Researcher: The target is MazF, an mRNA interferase from Brevundimonas, and the binder is an antibody Fv, numbered sequentially along each chain.

Target: MIAVTKGDYGKVRPAVVVQSDIYADHTSVTVAMMTTTLTELDDIRITIEPDPTNGLRDTSQVLGDRVQTVRRDRIREVIGELSPQQLTAVNRALALFLGFA

Starting design: VH: EVQLQESGPSLVKPSQTLSLTCSVTGDSITYKGRSWIRKFPGNKLEYMGYIIATGRTYYHPSLKSRISITRDTSKNQYYLQLNSVTTEDTATYYCARYRYEYWGQGTSVTVSS VL: DIVLTQSPATLSVTPGDSVSLSCRASQSVDNDLHWYQQKSHESPRLLIKYVSQLHSGIPSRFSGSGSGTDFTLSINSVETEDFGMYFCQQDDWFTSTFGGGTKLEIK

A model of the two together, with the target as the first chain:
């Protein structure tokens, strides 16, 4: 799912919740931040186009190298979801960056 | 090519509702965020609000009690309704696509009795 | 509520001069600061996005700099077509604000 949140020192922006649903009651939420400042690190940053399912307002990248844990009360709202294909790409990017693959 | 075009009345009486239409060609209004922005006499710009691809809307706090942004995806149009207008709502109204590289030409609205 | 304060309100110059326009935010806006030009009877035109990224088709005499709360738009060797209003703008997911504008006019 995609939610909007204020990180530790940032403005409210979209982020992908990367935490397993098993930990949905956890007091903190681990997210991969999103940006509209696009880069060419395609292996670890996944470009997503806006659509009615994901609710993004502009072309955005999921930053597989910008994972944060935020307090649950900093999640302002859920705005949409990634497609299964997009989620698979994000999971691959996280595994690559964290050295699991 | 993406084009946005505002339409609606140029004169509205105080206390009435201002209703404007933005007609879009060249892309779908569900692709990126769609905004209403106005310019007052004296060259001040004010962001009013936007609608995102899911249909959810967000409004500037100063207008929240009297603004409504809606859309008709089958017509590729989105709309502004501003209730209870006063002479202070006299402005040029623009529709624009986020990240604001595309703007309509603007429509001048005067609120006067 | 983030306020963007632009200065000066009016800047009178001769074509060929180089100028700097200031935009100050009431709190940090990171790099989400953008610049627009609006000439009389025209729609606003995006000049620079994300502080310093020149938008496609904008002449290279325009440049942007700054970070956090203090931002500058620079025009190197002003041309007659550059006269008009200049606005900075910031946004987050919920809302957006524009600065009050700087009028660039011929001396």
């Amino acid at each position: 799912m995609i939610a909007v949140t204020k990180g530790d020192y940032g403005k409210v922006r979209p982020a992908v919740v990367v935490q397993s649903d098993i930990y949905a009651d956890h007091t903190s939420v681990t997210v991969a931040m999103m940006t509209t400042t696009l880069t060419e690190l395609d292996d670890i940053r996944i470009t997503i186009e806006p659509d009615p399912t994901n609710g993004l307002r502009d072309t955005s990248q999921v930053l597989g190298d910008r994972v944060q844990t935020v307090r649950r009360d900093r999640i302002r709202e859920v705005i949409g979801e990634l497609s299964p294909q997009q989620l698979t790409a994000v999971n691959r990017a996280l595994a690559l960056f964290l050295g699991f693959a | 090519e993406v084009q946005l075009q505002e339409s609606g009345p140029s004169l509205v009486k105080p206390s009435q509702t201002l209703s404007l239409t933005c007609s879009v060609t060249g892309d779908s209004i569900t692709y990126k965020g769609r905004s209403w922005i106005r310019k007052f006499p004296g060259n001040k710009l004010e962001y009013m609000g936007y609608i995102i691809a899911t249909g959810r809307t967000y409004y500037h706090p100063s207008l929240k009690s009297r603004i409504s942004i809606t859309r008709d995806t089958s017509k590729n149009q989105y709309y502004l309704q501003l209730n209870s207008v006063t002479t202070e709502d006299t402005a040029t109204y623009y529709c624009a696509r986020y990240r604001y590289e595309y703007w309509g030409q603007g429509t001048s609205v005067t609120v006067s009795s | 509520d983030i306020v963007l304060t632009q200065s000066p309100a009016t800047l009178s110059v001769t074509p060929g001069d180089s100028v700097s326009l200031s935009c100050r935010a009431s709190q940090s806006v990171d790099n989400d600061l953008h610049w627009y030009q609006q000439k009389s009877h025209e729609s606003p035109r995006l000049l620079i996005k994300y502080v310093s990224q020149l938008h496609s088709g904008i002449p290279s005499r325009f440049s942007g700099s700054g970070s956090g709360t203090d931002f500058t738009l620079s025009i190197n060797s002003v041309e007659t077509e550059d006269f008009g209003m200049y606005f900075c703008q910031q946004d987050d997911w919920f809302t957006s604000t524009f600065g009050g504008g700087t009028k660039l006019e011929i001396k």

Where does it sit?

Modeller: Across strands and loops that include target Lys11 to Pro14, Pro50 to Thr59, Arg76 and Glu77. Every structure and binding outcome here is computed, not measured. Binder residues carry the label heavy or light; the rest are the target's.

Researcher: Take heavy Tyr58→Arg, light Val29→Ala and light Asp32→Met. The tyrosine hydrogen-bonds to Glu77, the valine grazes Lys11, and the aspartate meets Lys11 and pairs with Arg13. If these were the only differences from the parent, the best design so far, would predicted binding stay the same?

Modeller: No, it would fall sharply. No reliable pose emerges, so contacts cannot explain why, and the parent stays.

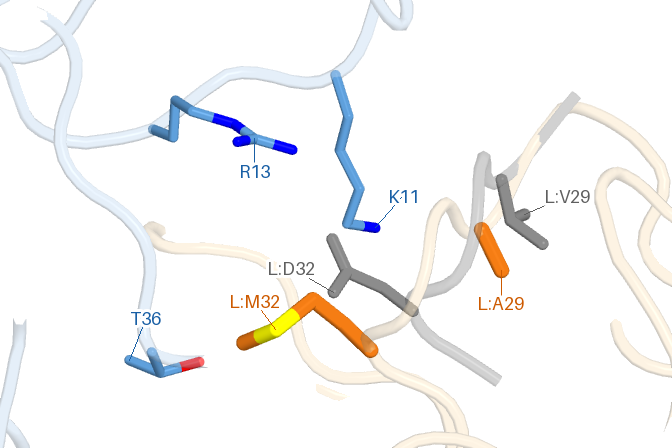
Light Asp32→Met and light Val29→Ala near Lys11 and Arg13, with old side chains gray, new ones orange and target residues blue. These views use one predicted model apiece and draw its polar contacts as dashes; the text goes by what most predictions agree on, which may be fewer bonds.

Researcher: Heavy Tyr31 hydrogen-bonds to Glu49, and heavy Gly33 bonds to Arg57 backbone to backbone. Is binding enhanced by heavy Tyr31→Phe, heavy Gly33→Ser and heavy Tyr58→Phe?

Modeller: No, it is predicted to be greatly diminished. Both phenylalanines lack their hydrogen bonds. The serine and heavy Tyr100 gain bonds to Arg57, but heavy Tyr50, heavy Tyr98 and light Asp91 lose theirs, suggesting a disturbed network.

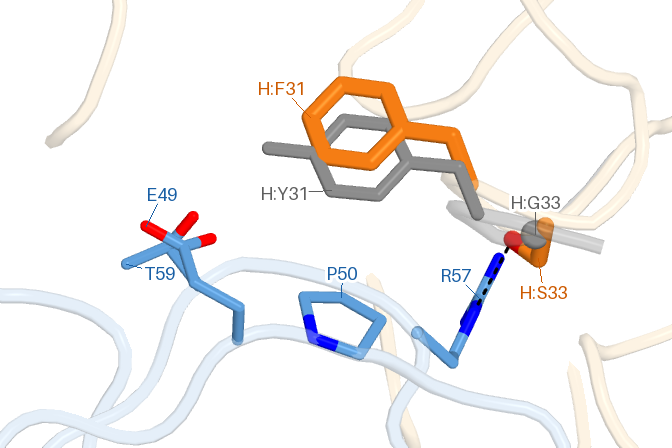
Heavy Tyr31→Phe and heavy Gly33→Ser near Glu49, Pro50 and Arg57.

Researcher: Heavy Tyr50 and heavy Tyr98 hydrogen-bond to Arg57, while heavy Thr54 skims Pro52. Do heavy Tyr50→Trp, heavy Thr54→Ala and heavy Tyr98→Phe favour binding or disfavour it?

Modeller: They disfavour it in the model. Both hydrogen bonds go, and the tryptophan hardly reaches Arg57, though no single replacement can be blamed.

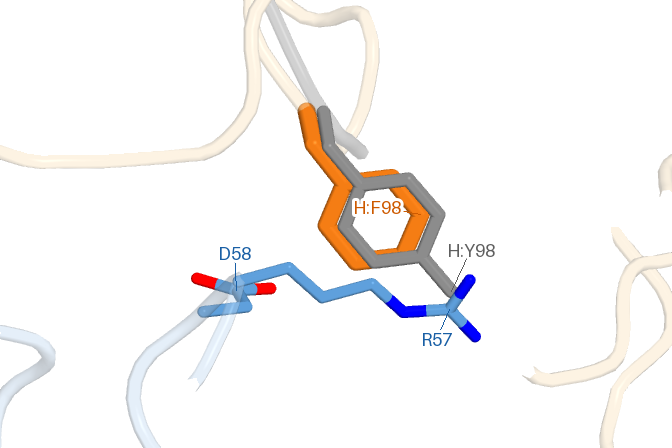
Heavy Tyr98→Phe beside Arg57 and Asp58.

Researcher: Light Trp93, in CDR-L3, rests against Val4, Pro14, Arg57 and Ile79. Does the Fv bind better with light Trp93→Phe?

Modeller: No, worse, by prediction. Phenylalanine keeps those neighbours and adds a backbone bond to Val12, but its smaller ring probably fills this largely hydrophobic patch less well.

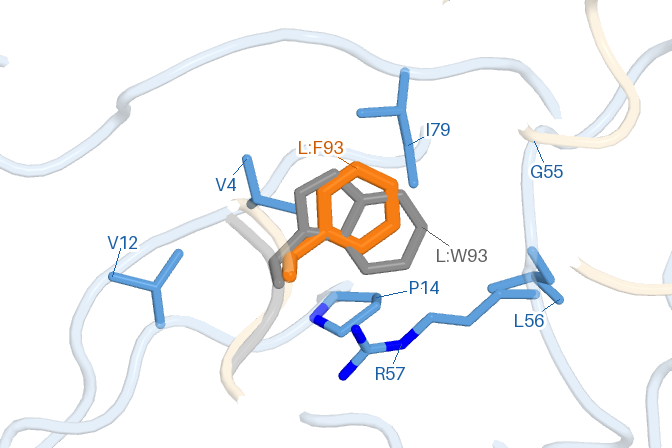
Light Trp93→Phe among Val4, Pro14, Arg57 and Ile79.

Researcher: Heavy Ala53 lies against Asp51, and light Tyr50 hydrogen-bonds to Thr36. Predict the consequence of heavy Ala53→Met, heavy Thr54→Ser and light Tyr50→Thr.

Modeller: Probably weaker engagement. Methionine spreads over Pro50 to Pro52, serine skims Pro52, and heavy Arg99 picks up Thr36. The short threonine loses Thr36, which may be part of the cost.

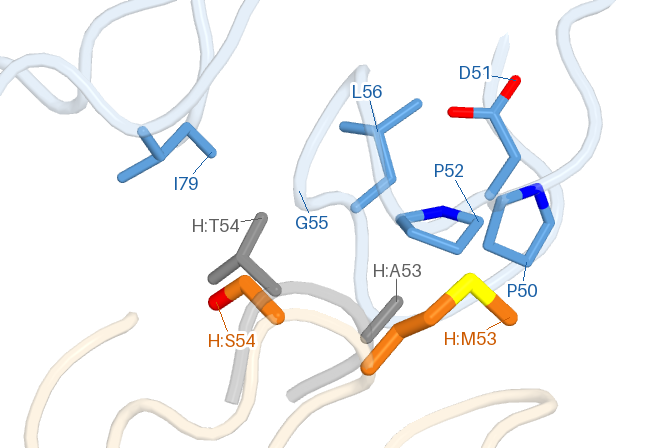
Heavy Ala53→Met and heavy Thr54→Ser along Pro50, Asp51 and Pro52.

Researcher: Light Asp92 touches Lys11 and makes a backbone bond to Arg57. Do light Asp92→Ser, heavy Tyr58→Trp and light Tyr50→Trp weaken or strengthen the association?

Modeller: They are expected to weaken it greatly. No dependable pose forms, leaving the cause open.

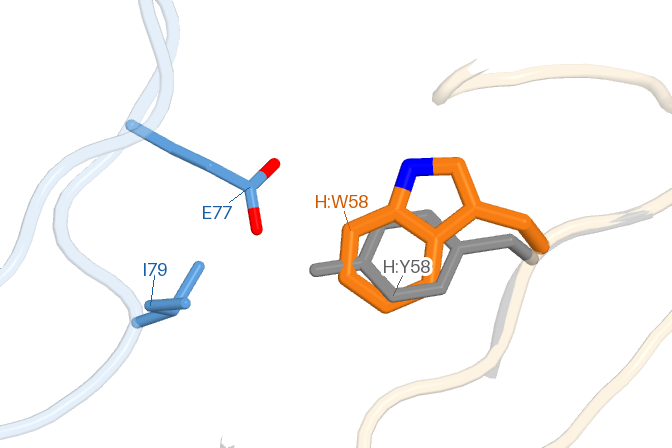
Heavy Tyr58→Trp, laid onto the parent's pose, near Glu77 and Ile79.

Researcher: Light Asp91 forms a salt bridge with Arg57, and light Phe94 sits against Val12 and Arg76. With heavy Ala53→Phe, light Asp91→Phe and light Phe94→Asp, would binding stay the same?

Modeller: No, predicted binding would drop steeply, without a credible pose. A charge pair and an aromatic contact are removed together, so their effects are entangled.

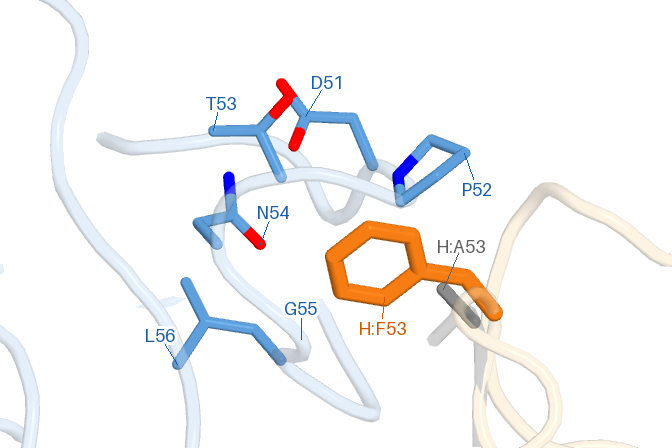
Heavy Ala53→Phe, laid onto the parent's pose, near Asp51 and Pro52.

Researcher: Heavy Lys32, in CDR-H1, touches Arg57 and pairs with Asp58. Is binding enhanced by heavy Lys32→Arg?

Modeller: No, modelled binding is diminished. Arginine keeps the salt bridge and adds a hydrogen bond to Thr59, so the contacts do not account for the loss.

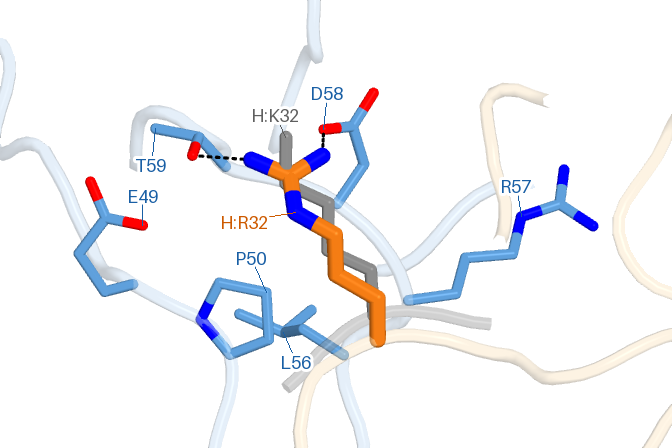
Heavy Lys32→Arg beside Arg57, Asp58 and Thr59.

Researcher: Does heavy Ala53→Lys, in CDR-H2 against Asp51, favour binding or disfavour it?

Modeller: It strongly disfavours it, by prediction, and the pose becomes uncertain. Despite the nearby acid, a long charged side chain may be hard to accommodate against this loop.

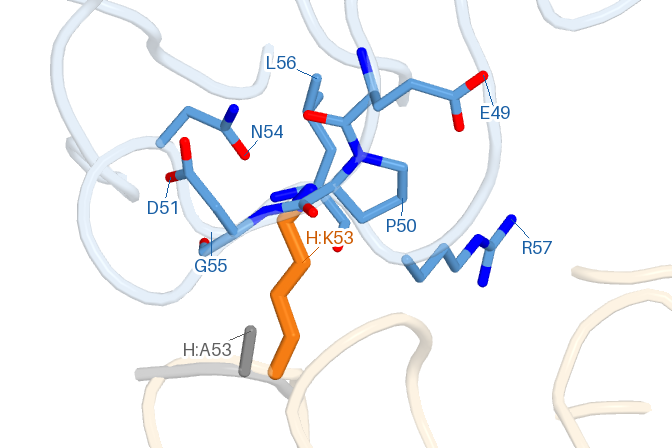
Heavy Ala53→Lys, laid onto the parent's pose, near Pro50 and Asp51.

Researcher: Does the Fv bind better with light Asp91→Phe alone, where the aspartate holds Arg57 and its backbone bonds to Lys11?

Modeller: No, the prediction is far worse, with no trustworthy pose. A bulky neutral ring probably suits these two positive residues poorly.

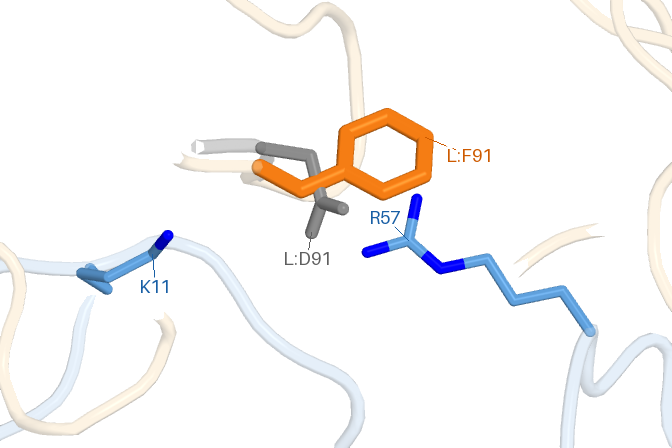
Light Asp91→Phe near Lys11 and Arg57.

Researcher: Predict the consequence of heavy Tyr31→Met, heavy Tyr98→Gln and light Trp93→Tyr, at the contacts with Glu49, Arg57 and the hydrophobic patch.

Modeller: Probably much weaker engagement. Methionine finds no lasting partner, and glutamine touches Arg57 without a hydrogen bond. Tyrosine gains backbone partners in Val12 and Gly55 but leaves Arg57, whose looser surroundings may contribute.

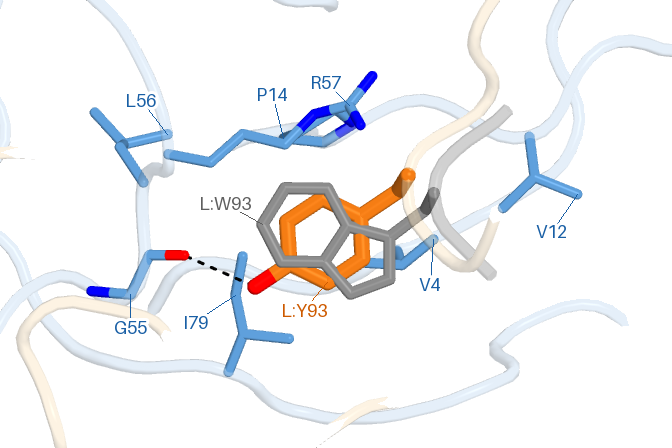
Light Trp93→Tyr among Val4, Val12, Pro14, Gly55 and Ile79.

Researcher: Heavy Ile52, in CDR-H2, only brushes Gly55 and Arg57. Does heavy Ile52→Val weaken or strengthen the association?

Modeller: It strengthens the predicted association and becomes the parent. Valine settles against Arg57, while heavy Ala53 and heavy Thr54 now meet Pro52. Removing one carbon seems to let the loops sit closer.

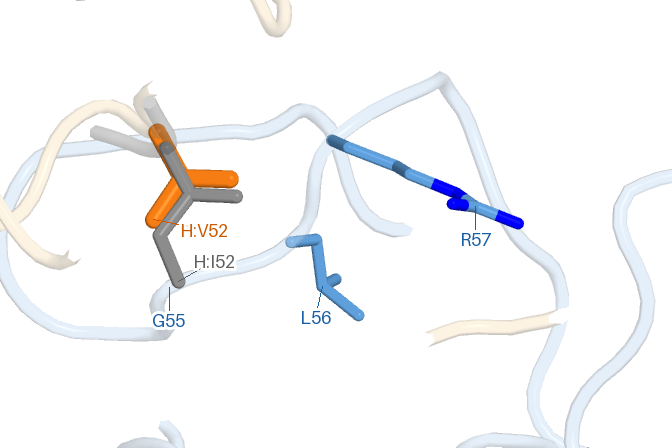
Heavy Ile52→Val beside Gly55, Leu56 and Arg57.

Researcher: Heavy Thr54 now rests on Pro52, light Asp32 on Lys11, and light Tyr50 on Thr36. With heavy Thr54→Ser, light Asp32→Trp and light Tyr50→Asn, would binding stay the same?

Modeller: No, computed binding would fall sharply. Tryptophan covers Lys11 and Arg13 but offers no negative charge, asparagine loses Thr36, and the Pro52 contacts loosen. Any of these could matter.

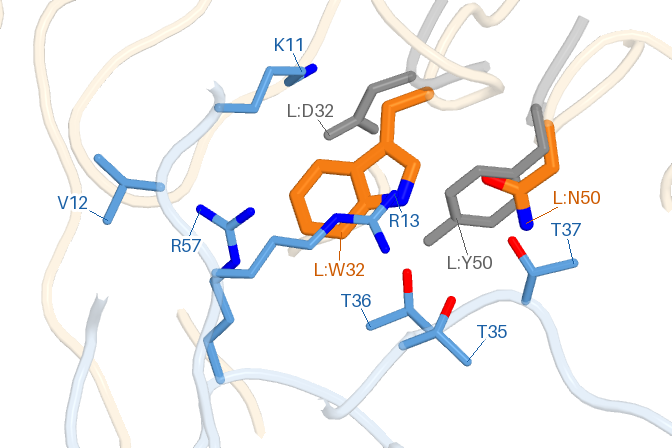
Light Asp32→Trp and light Tyr50→Asn near Lys11, Arg13 and Thr36.

Researcher: Heavy Tyr31 holds Glu49 and Pro50, heavy Arg99 grazes Asp58, and light Phe94 meets Val12 and Arg76. Is binding enhanced by heavy Tyr31→Gly, heavy Arg99→Gly and light Phe94→Tyr?

Modeller: Yes, predicted binding is enhanced, and all three carry forward. The glycines scarcely touch the target, so the Glu49 bond appears dispensable. Tyrosine adds Val4 and a hydrogen bond to Glu77, but this variant cannot apportion the credit.

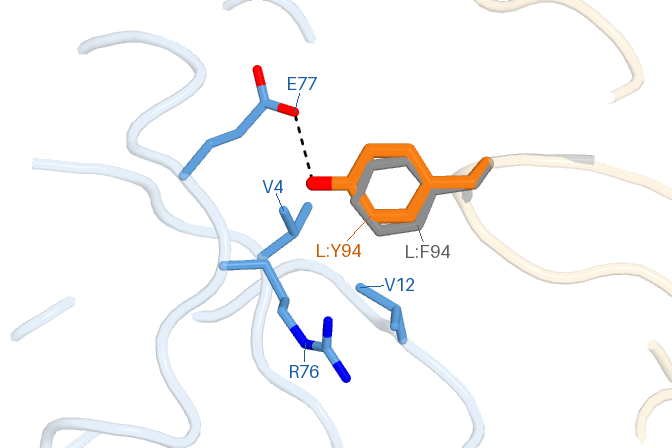
Light Phe94→Tyr among Val4, Val12, Arg76 and Glu77.

Researcher: Heavy Tyr98, in CDR-H3, hydrogen-bonds to Arg57 and touches Asp58. Does heavy Tyr98→Ile favour binding or disfavour it?

Modeller: It favours it in the model and joins the parent. Isoleucine keeps only the packing against Arg57. Light Asp32 switches its salt bridge from Arg13 to Lys11, and light Asp91 moves its backbone bond from Lys11 to Arg57. A compact branched side chain may allow better seating.

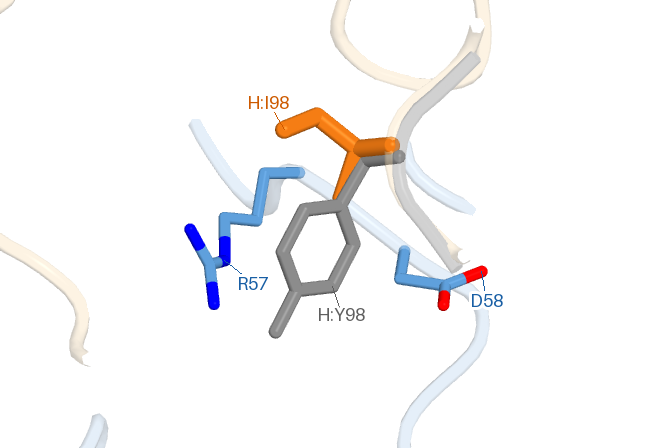
Heavy Tyr98→Ile beside Arg57 and Asp58.

Researcher: Light Tyr50, light Asp92 and light Tyr94 bond to Thr36, Arg57 and Glu77 respectively. Does the Fv bind better with light Tyr50→Phe, light Asp92→Glu and light Tyr94→Arg?

Modeller: No, it is expected to bind far worse. There is no convincing pose to show why.

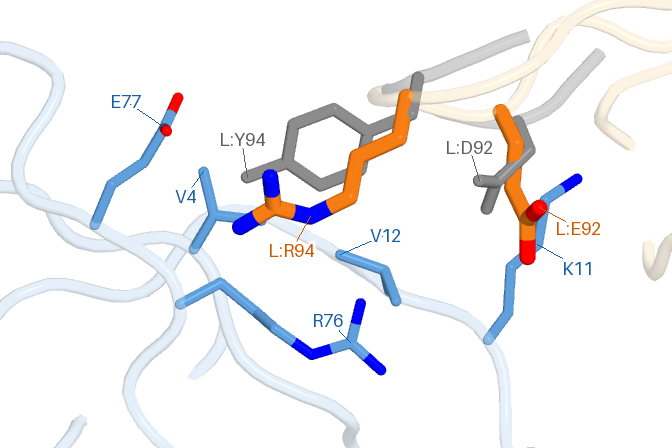
Light Tyr94→Arg and light Asp92→Glu near Lys11, Val12, Arg76 and Glu77.

Researcher: Predict the consequence of light Tyr94→Arg alone, where the ring spans Val4, Val12, Arg76 and Glu77.

Modeller: Probably weaker engagement. Arginine retains packing only with Val12 and brings its charge near Arg76, so repulsion and lost packing are likely causes. The milder loss suggests the other two replacements also hurt the previous variant.

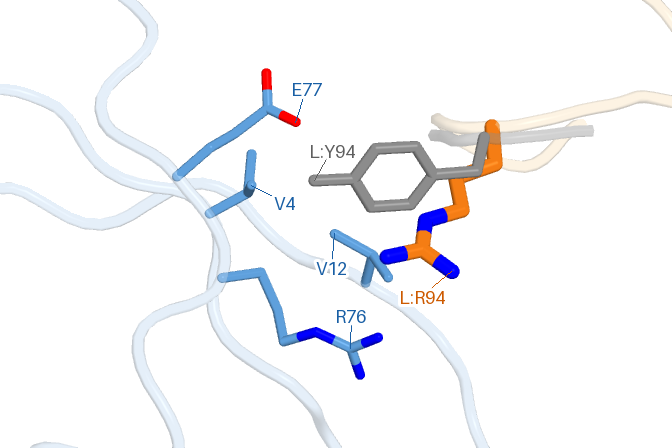
Light Tyr94→Arg near Val12, Arg76 and Glu77.

Researcher: Does light Tyr94→Phe, at that same Glu77 hydrogen bond, weaken or strengthen the association?

Modeller: Neither, by prediction, so tyrosine stays. Phenylalanine loses Glu77 but keeps Val4, Val12 and Arg76. The ring seems to matter more than the hydroxyl, hinting that the earlier gain owed something to the glycines.

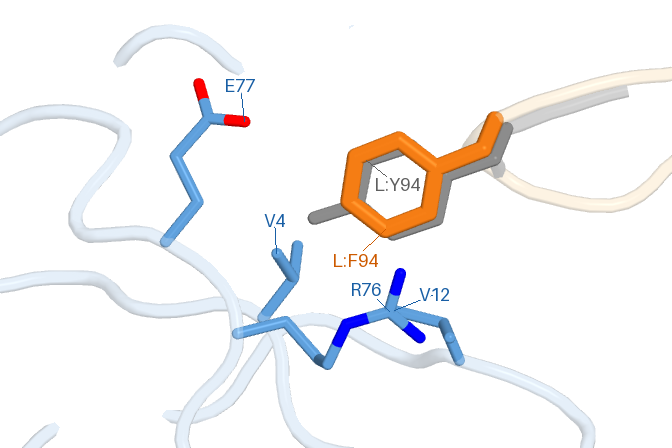
Light Tyr94→Phe among Val4, Val12, Arg76 and Glu77.

Researcher: Which design is best overall?

Modeller: The one with heavy Tyr31→Gly, heavy Ile52→Val, heavy Tyr98→Ile, heavy Arg99→Gly and light Phe94→Tyr. It is predicted to bind far better than the start, with a confidently modelled interface.

Final design: VH: EVQLQESGPSLVKPSQTLSLTCSVTGDSITGKGRSWIRKFPGNKLEYMGYIVATGRTYYHPSLKSRISITRDTSKNQYYLQLNSVTTEDTATYYCARIGYEYWGQGTSVTVSS VL: DIVLTQSPATLSVTPGDSVSLSCRASQSVDNDLHWYQQKSHESPRLLIKYVSQLHSGIPSRFSGSGSGTDFTLSINSVETEDFGMYFCQQDDWYTSTFGGGTKLEIK

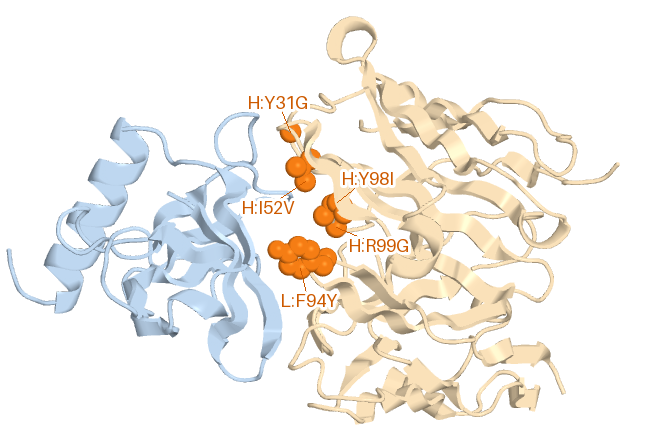
The whole final complex, target pale blue and binder pale orange, with side chains that differ from the start as orange spheres.

Researcher: What does this target want from a binder?

Modeller: The predictions favour surrounding Arg57 with an acid at light 91, compact hydrophobic side chains at heavy 52 and heavy 98, and the backbone bond from heavy Gly33. They favour tryptophan at light 93 over Val4, Pro14 and Ile79, an aromatic ring at light 94, lysine at heavy 32 facing Asp58, and alanine at heavy 53.

The best model also keeps light Asp30 and light Asp32 facing Arg13 and Lys11, light Tyr50 on Thr36, and heavy Arg56 and heavy Tyr58 on Glu77, though no variant tests these singly. The predictions argue against a bulky neutral ring at light 91, a smaller ring at light 93, and positive charge at heavy 53 or light 94. An extra hydrogen bond is not enough reason to keep a replacement.